# Stepwise changes to a minibinder against ribonuclease VapC

Target, ribonuclease VapC: MILDTSFVEDVSRADEDALAKADALAETGTPERLSAMTLYELYWGVGYVDRSQAERDVVDSVLETKEIYPVTPEIARKAGRIAGTIASDGRPLDDPGDGIIGATGVVHDEPVLTRNVDHFERIPGLEIDSY

Starting binder: MPIFLFDMKDEEERREVFRRRIRYLVRKGELSPERAEELLNKEEVSEEDYREIDLIYANFMARR

A model of the two together, with the target as the first chain:
Amino acid sequence: MILDTSFVEDVSRADEDALAKADALAETGTPERLSAMTLYELYWGVGYVDRSQAERDVVDSVLETKEIYPVTPEIARKAGRIAGTIASDGRPLDDPGDGIIGATGVVHDEPVLTRNVDHFERIPGLEIDSY
Amino acid sequence: MPIFLFDMKDEEERREVFRRRIRYLVRKGELSPERAEELLNKEEVSEEDYREIDLIYANFMARR
Repeated sequence: MILDTSFVEDVSRADEDALAKADALAETGTPERLSAMTLYELYWGVGYVDRSQAERDVVDSVLETKEIYPVTPEIARKAGRIAGTIASDGRPLDDPGDGIIGATGVVHDEPVLTRNVDHFERIPGLEIDSY
Repeated sequence: MPIFLFDMKDEEERREVFRRRIRYLVRKGELSPERAEELLNKEEVSEEDYREIDLIYANFMARR
């Protein structure tokens, strides 16, 4: 299961639905993985919003135990082709990072867990899970 | 997606996250019900109180 940035943020805020999903994944022993793009997005937010050290420590702790999928040349090429095709059809993806996270899920044959289903539903061959 | 996904300066939201973390930690056995009651009944939540709960929450998230 690839955890999208929205899920990690909701866990950090102790969102009830996110925590219930996190507990269910732990109970079933479902592997929890991240794209390196999610690290970029979270730490962009840490840099942009003047967050307290304690809030940064919570984000760091949620990330510390997760396996990280790198953004490989294969993933980058696939993300670019998918995002470019979607944009040529009229409306680009809302966030370039969604293309990279989605391409990570396609390459690894893993679902993406997200609050923002509409961000990923146009990505061909991607399984999406929500909470 | 580089947008404002975090509400960092809203004191009311900060207190709500604090309460959510406390309730969850009690449910997971990581904070005593007695300590949680003390914290939830405070008229003013101190920076030390926030730090205590944030640290316990971070440590639990790291090892779960």

Every structure and binding outcome described here was computed rather than measured.

## Step 1: Arg20→Val

With Arg20→Val introduced, predicted affinity fell sharply. In the binder's first helix, Arg20 had hydrogen-bonded to the backbone of target Arg13 and rested against Ala14. Valine probably lacked the necessary reach, although the variant could not be placed reliably. The starting design remained the baseline.

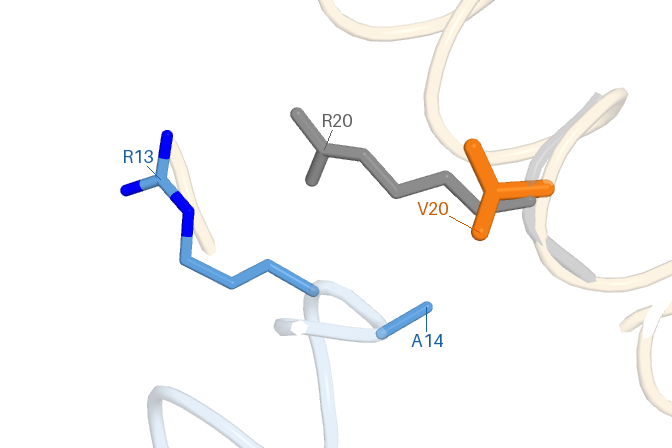
Arg20→Val, with the old side chain gray, the new one orange, and target Arg13 and Ala14 blue. Throughout, dashed lines are the polar contacts of just the one model drawn; the text counts only contacts that most of the models share.

## Step 2: Pro2→Phe

When Pro2→Phe was applied, modelled binding stayed about the same, and the change was dropped. In the binder's N-terminal loop, proline had grazed target Trp44, whereas phenylalanine lay against both Glu41 and Trp44. The binder shifted, however, and lost contacts with target Ala54, Val58 and Val62, perhaps cancelling the gain.

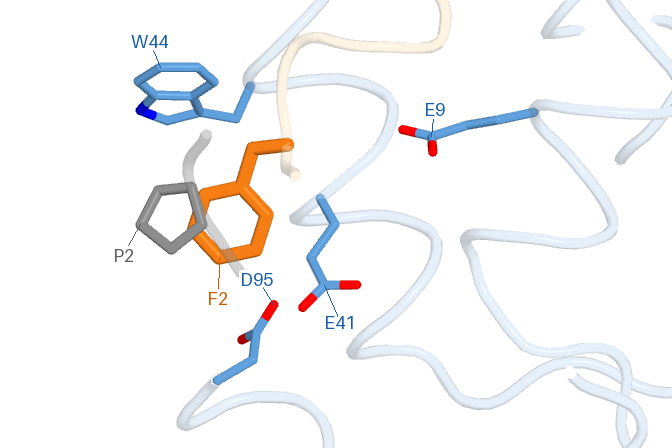
Pro2→Phe near target Glu9, Glu41, Trp44 and Asp95.

## Step 3: Phe6→Ser

Judged against the baseline, Phe6→Ser improved predicted binding and was carried forward. The loop phenylalanine had sat against target Gly45, while serine only brushed Glu55. The binder moved, bringing its Met1 and Pro2 onto target Ser12. Removing the bulky ring may have let the loop settle more favorably.

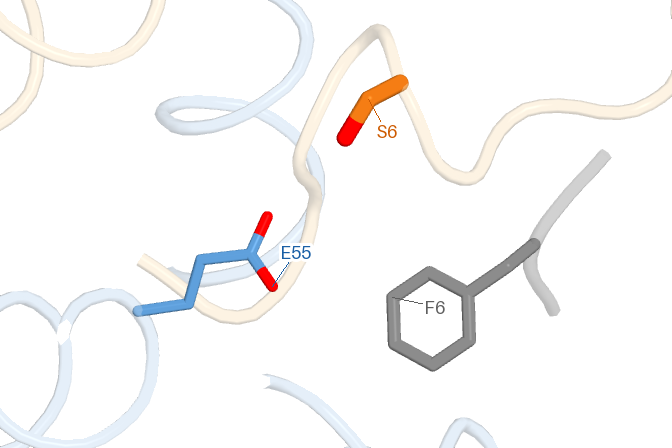
Phe6→Ser near target Glu55, with the old binder overlaid on the new pose.

## Step 4: Phe4→Tyr + Tyr24→Asn + Tyr57→Met + Ala58→Leu

With these changes, computed affinity dropped steeply, so the baseline stood. Binder Phe4 had nestled among target Arg51, Glu55, Val58 and Val59, but tyrosine only skimmed Glu55. Replacing the two helical tyrosines removed hydrogen bonds to target Asp23 and the Val11 backbone. Binder Leu58 gained contact with target Val58, evidently too little to compensate.

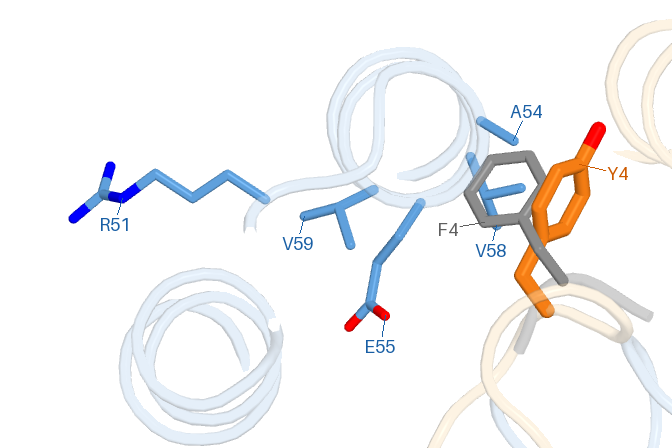
Phe4→Tyr near target Arg51, Glu55, Val58 and Val59.

## Step 5: Met1→Lys + Pro2→Phe + Ile3→Val + Asp7→Ser

When these loop changes were applied, predicted binding strengthened, giving a new baseline. Binder Lys1 made a backbone hydrogen bond to target Glu9 and lay along Gly45, Tyr48 and Val49. Phe2 reached the hydrophobic target residues Val59 and Val62, while Val3 preserved its predecessor's backbone bond to target Ser12.

Binder Asp7 had paired with target Arg51 but sat near the negative Glu55. Neutral serine hydrogen-bonded to both, plausibly easing repulsion. No single change can be credited, and Pro2→Phe alone had made little difference to the starting design.

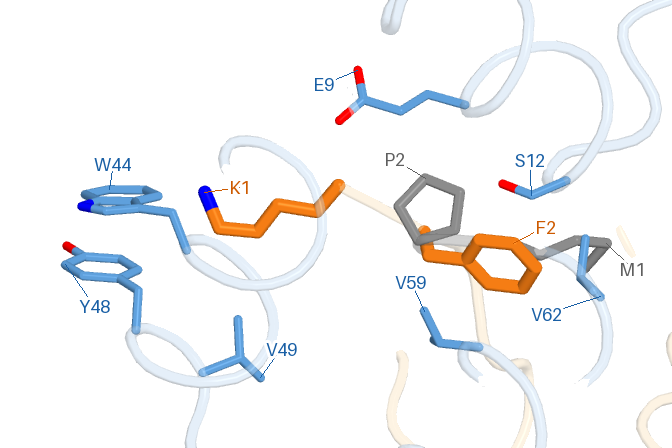
Pro2→Phe + Met1→Lys near target Glu9, Tyr48, Val59 and Val62.

## Step 6: Phe4→Leu

Compared with the baseline, Phe4→Leu gave better modelled binding and was kept. Leucine touched the same target residues, Arg51, Glu55, Val58 and Val59, and binder Met61 gained a backbone hydrogen bond to target Lys66. The smaller hydrophobic side chain may have fitted more easily, though the contacts do not clearly explain the gain.

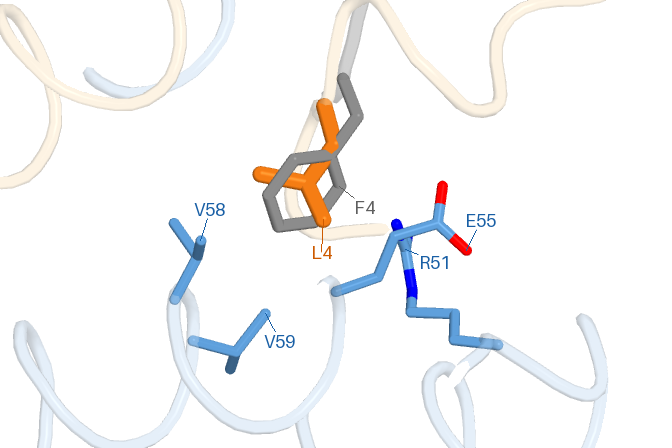
Phe4→Leu among target Arg51, Glu55, Val58 and Val59.

## Step 7: Val3→Ile + Leu4→Phe + Ser6→Phe + Ser7→Asp

With these starting residues restored, predicted affinity fell far below the baseline. The loop rearranged: Phe6 took over target Val58 and Val59, Phe4 moved to target Gly45, and the hydrogen bonds of both serines disappeared. Together with step 3, this suggested that a ring at position 6 favored a poorer loop arrangement.

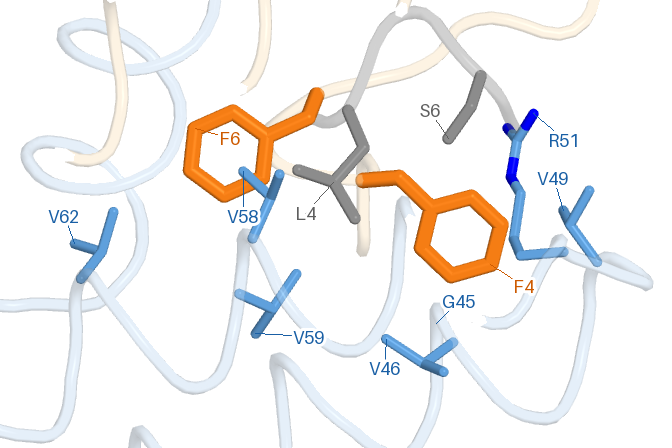
Leu4→Phe + Ser6→Phe near target Gly45, Val58 and Val59, with the old binder overlaid on the new pose.

## Step 8: Val17→Ser + Arg21→Val + Arg27→Glu + Arg64→Pro

When this set was applied, predicted binding weakened greatly, and it was discarded. Binder Val17 had leaned on target Arg13, Arg21 had bonded to the target Ser12 backbone, and Arg64 had formed a salt bridge with target Glu32. Glu27 may also have repelled target Asp23, but no dependable pose emerged to show new contacts.

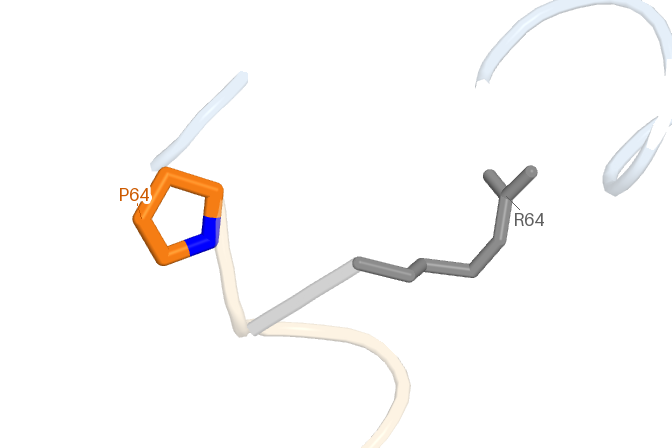
Arg64→Pro, with the old binder overlaid on the new pose and no target residue close enough to draw.

## Step 9: Lys1→Met + Ser7→Asp + Val17→Ile + Met61→Phe

Against the baseline, these changes left computed binding roughly level and were not adopted. Met1 kept the backbone bond to target Glu9, and Ile17 stayed on target Arg13. Asp7 regained a salt bridge to target Arg51 but also a like-charged neighbor in Glu55. Phe61 held target Val11 while exchanging its other contacts for Leu19.

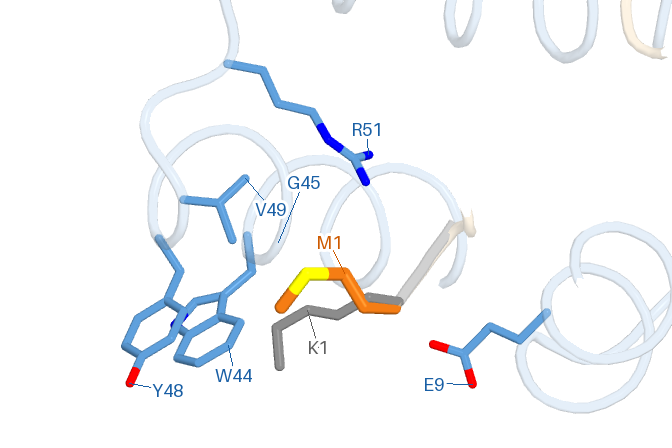
Lys1→Met near target Glu9, Gly45, Tyr48 and Val49.

## Step 10: Val17→Glu

With Val17→Glu introduced into the first helix, expected affinity plunged, so valine stayed. Glutamate still lay against target Arg13 but formed no salt bridge with it. The binder shifted, and its loop lost contacts with target Val8, Glu9 and Tyr48. Position 17 seemed to need nonpolar packing against the arginine more than an opposite charge.

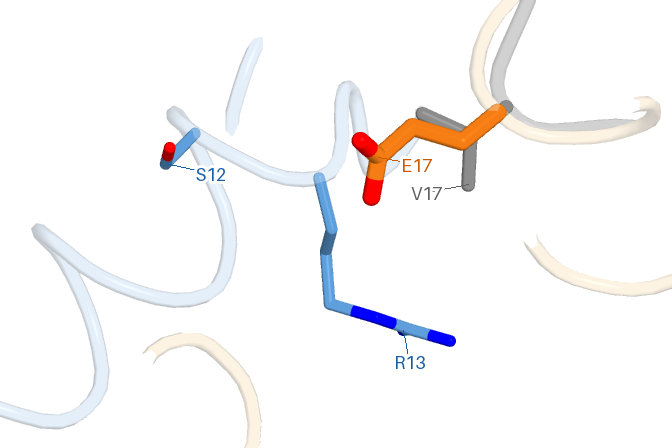
Val17→Glu beside target Ser12 and Arg13.

## Step 11: Arg21→Trp

When Arg21→Trp was applied, modelled binding weakened, and the baseline was retained. Tryptophan kept the hydrogen bond to the target Ser12 backbone and added packing on Ser12, Ala14 and Leu19. However, binder Tyr57 and Met61 lost their bonds to target Val11 and Lys66, suggesting that bulk in the first helix disturbed the third.

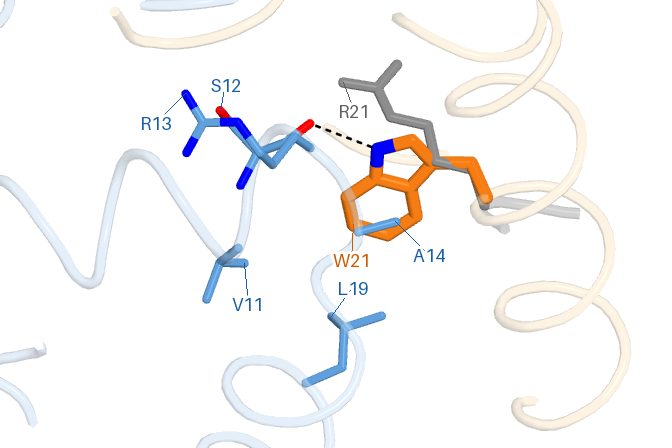
Arg21→Trp near target Ser12, Ala14 and Leu19.

## Step 12: Val17→Ile + Asp54→Asn + Ala62→Ser + Arg64→Asn

Relative to the baseline, this combination gave much poorer predicted binding and was rejected. Ile17 remained on target Arg13, and Asn54 gained a hydrogen bond to target Glu55. The binder's C-terminal end, however, lost its bonds to target Thr65, Ala22 and Glu32, which may explain why the pose moved.

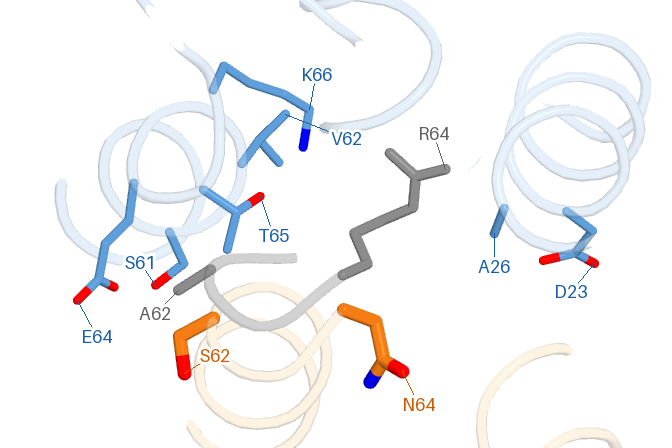
Arg64→Asn + Ala62→Ser near target Ser61, Glu64 and Thr65.

## Step 13: Ser7→His + Arg20→Ile + Tyr24→Trp + Ala62→Gln

With these changes, computed affinity sank far below the baseline. All four old residues had made hydrogen bonds, including Tyr24 to target Asp23 and Arg20 to the target backbone at Arg13 and Ala14. The new placement was too uncertain to interpret, as when Arg20 alone was replaced.

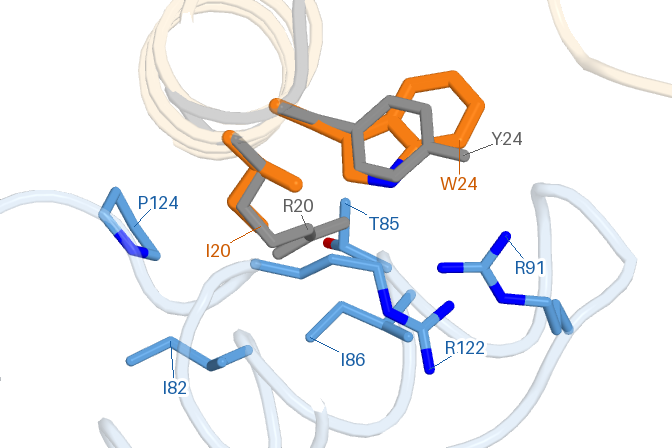
Arg20→Ile + Tyr24→Trp near target Ile82, Ile86 and Arg122, with the old binder overlaid on the new pose.

## Step 14: Phe2→Met + Val17→Gln + Met61→Glu + Ala62→Ser

When this group was applied, predicted binding weakened severely, and none of it was kept. Phe2 had contacted target Val8, Ser12, Val59 and Val62, but methionine found no lasting partner. Glu61 merely skimmed target Val11 and Val62, a nonpolar surface likely to disfavor charge. Gln17 stayed on target Arg13, while Ser62 lost the bond to target Thr65.

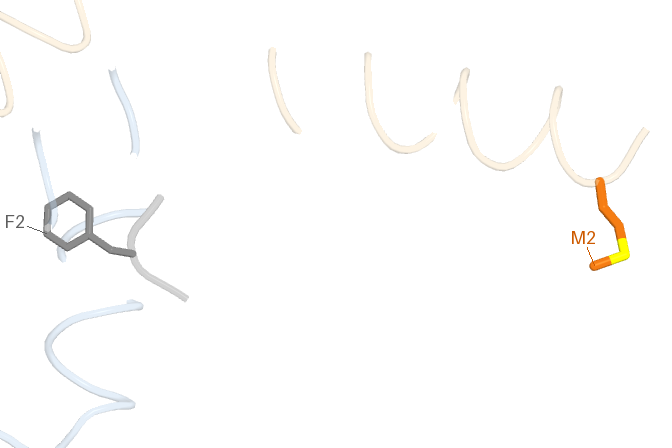
Phe2→Met, with the old binder overlaid on the new pose and no target residue close enough to draw.

## Step 15: Val3→Arg

Judged against the baseline, Val3→Arg greatly diminished modelled binding and was dropped. Valine had rested on target Ser12 and Arg13, with its backbone bonded to Ser12. Arginine made no stable contact, and binder Phe2 moved onto target Glu41 and Trp44. Its length, or repulsion from target Arg13, may have dislodged the loop.

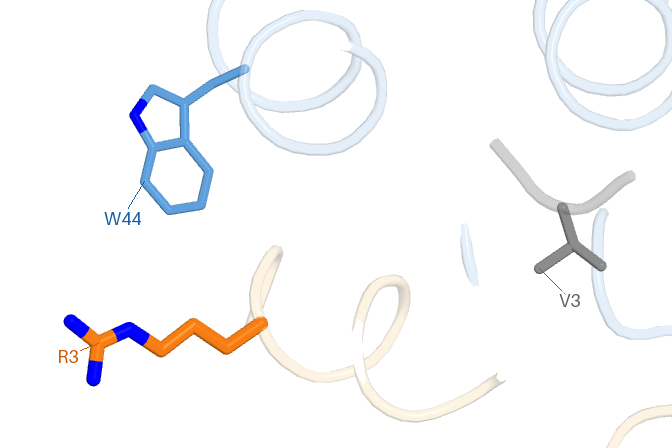
Val3→Arg near target Trp44, with the old binder overlaid on the new pose.

## Step 16: Glu11→Pro + Val17→Ile + Arg21→Ile + Met61→Leu

With these helix changes introduced, predicted affinity rose, and all four entered the baseline. Leu61 retained target Val11, Val62 and the backbone bond to Lys66, while Ile17 stayed on target Arg13. Pro11, like the glutamate before it, had no lasting target contact.

Binder Ser7 gained a hydrogen bond to target Glu55, yet binder positions 20 and 21 lost theirs to the target backbone. The contacts therefore do not readily explain the improvement.

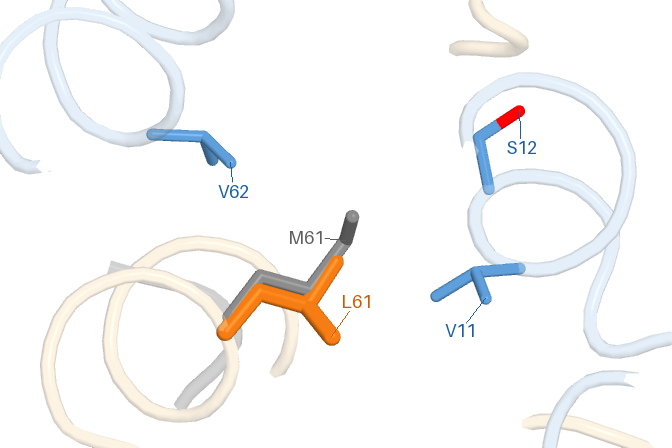
Met61→Leu beside target Val11, Ser12 and Val62.

## Step 17: Lys1→Trp + Ser6→His + Tyr57→Asn + Leu61→Lys

When these were applied, expected binding became far weaker, leaving the baseline in place. His6 lost the serine's bond to target Glu55, and Asn57 and Lys61 left the target patch around Val11 and Val62. The binder adopted a different pose with Trp1 on that patch, perhaps because its third helix no longer offered a hydrophobic match.

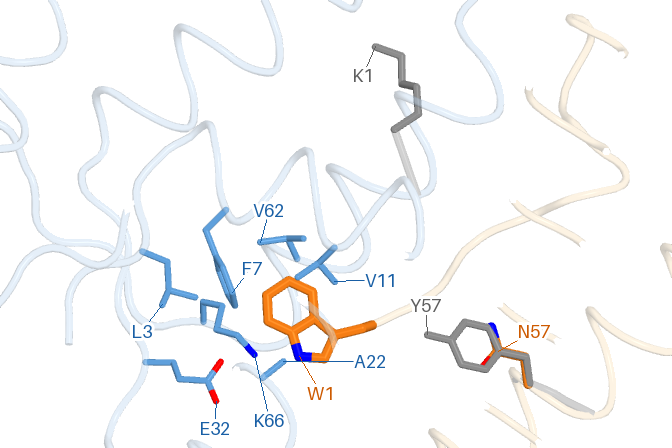
Lys1→Trp + Tyr57→Asn near target Phe7, Val11 and Val62, with the old binder overlaid on the new pose.

## Step 18: Val3→Asn + Ile21→Glu + Ala58→Trp + Arg64→Ile

Compared with the baseline, this set sharply reduced predicted binding and was set aside. Trp58 covered target Val11, Ser12, Val58 and Val62, far more than alanine had, while position 21 stayed marginal. But Asn3 lost the bond to target Ser12, and Ile64 lost those to target Ala22 and Glu32. Extra hydrophobic contact apparently could not replace them.

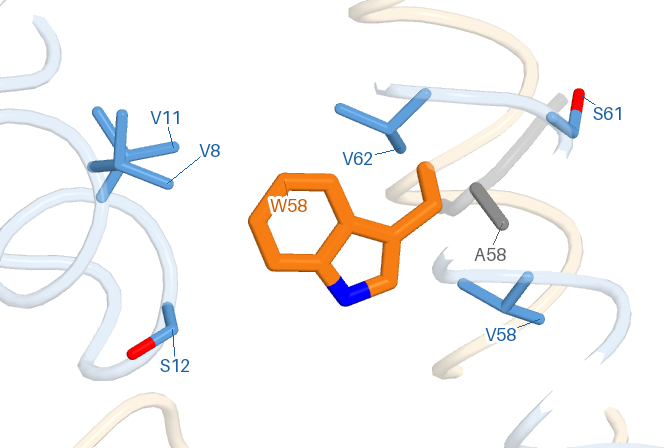
Ala58→Trp near target Val11, Ser12, Val58 and Val62.

## Step 19: Ile17→Val + Asp54→Leu + Leu61→Arg + Arg64→Ala

With these changes, computed affinity fell steeply, and the baseline held. Val17 kept target Arg13, and Leu54 gained packing on target Ala54, Glu55 and Val58. Arg61, however, made only glancing contacts where leucine had packed, and Ala64 lost the salt bridge to target Glu32. Both losses plausibly helped displace the binder.

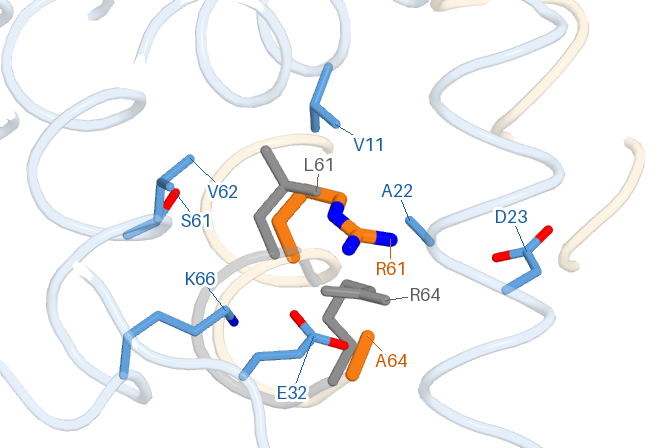
Leu61→Arg + Arg64→Ala near target Val11, Glu32 and Val62.

## The final design

The best design came from step 16 and was predicted, with a confident interface, to bind far better than the start. It carried Met1→Lys + Pro2→Phe + Ile3→Val + Phe4→Leu + Phe6→Ser + Asp7→Ser + Glu11→Pro + Val17→Ile + Arg21→Ile + Met61→Leu.

Final binder: KFVLLSSMKDPEERREIFRRIIRYLVRKGELSPERAEELLNKEEVSEEDYREIDLIYANFLARR

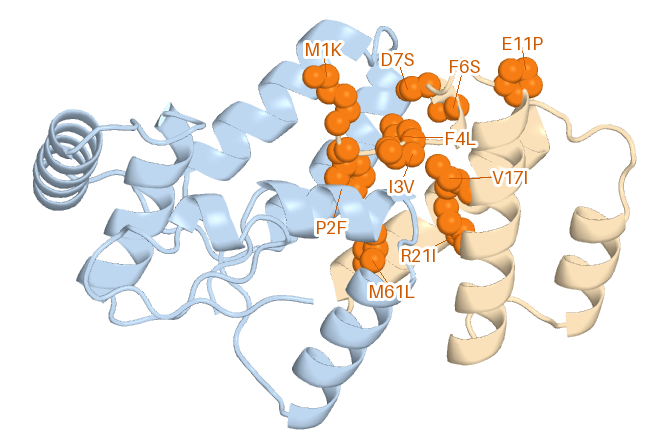
The final complex, with the target pale blue, the binder pale orange and changed side chains as orange spheres.

## What this target wants from a binder

In the binder's N-terminal loop, the predictions favored hydrophobic Phe2 and Leu4 against target Val8, Val58, Val59 and Val62, and a small branched residue at position 3 beside target Ser12. Serines at positions 6 and 7 suited target Glu55. Only Phe6→Ser and Phe4→Leu were shown to help individually.

In the first helix, they favored valine or isoleucine at 17 against target Arg13, Arg20 beside target Ala14, and Tyr24 and Lys28 paired with target Asp23. Toward the C-terminus, they favored Tyr57 bonded to the target Val11 backbone, a hydrophobic residue at 61, and Arg64 paired with target Glu32, although these three were changed only in combinations.

The predictions argued against phenylalanine at binder position 6, arginine at 3, glutamate at 17, valine at 20 and tryptophan at 21, and less directly against charge at 61. Added packing was a poor trade when it pulled the loop away from target Val8, Glu9 and Ser12.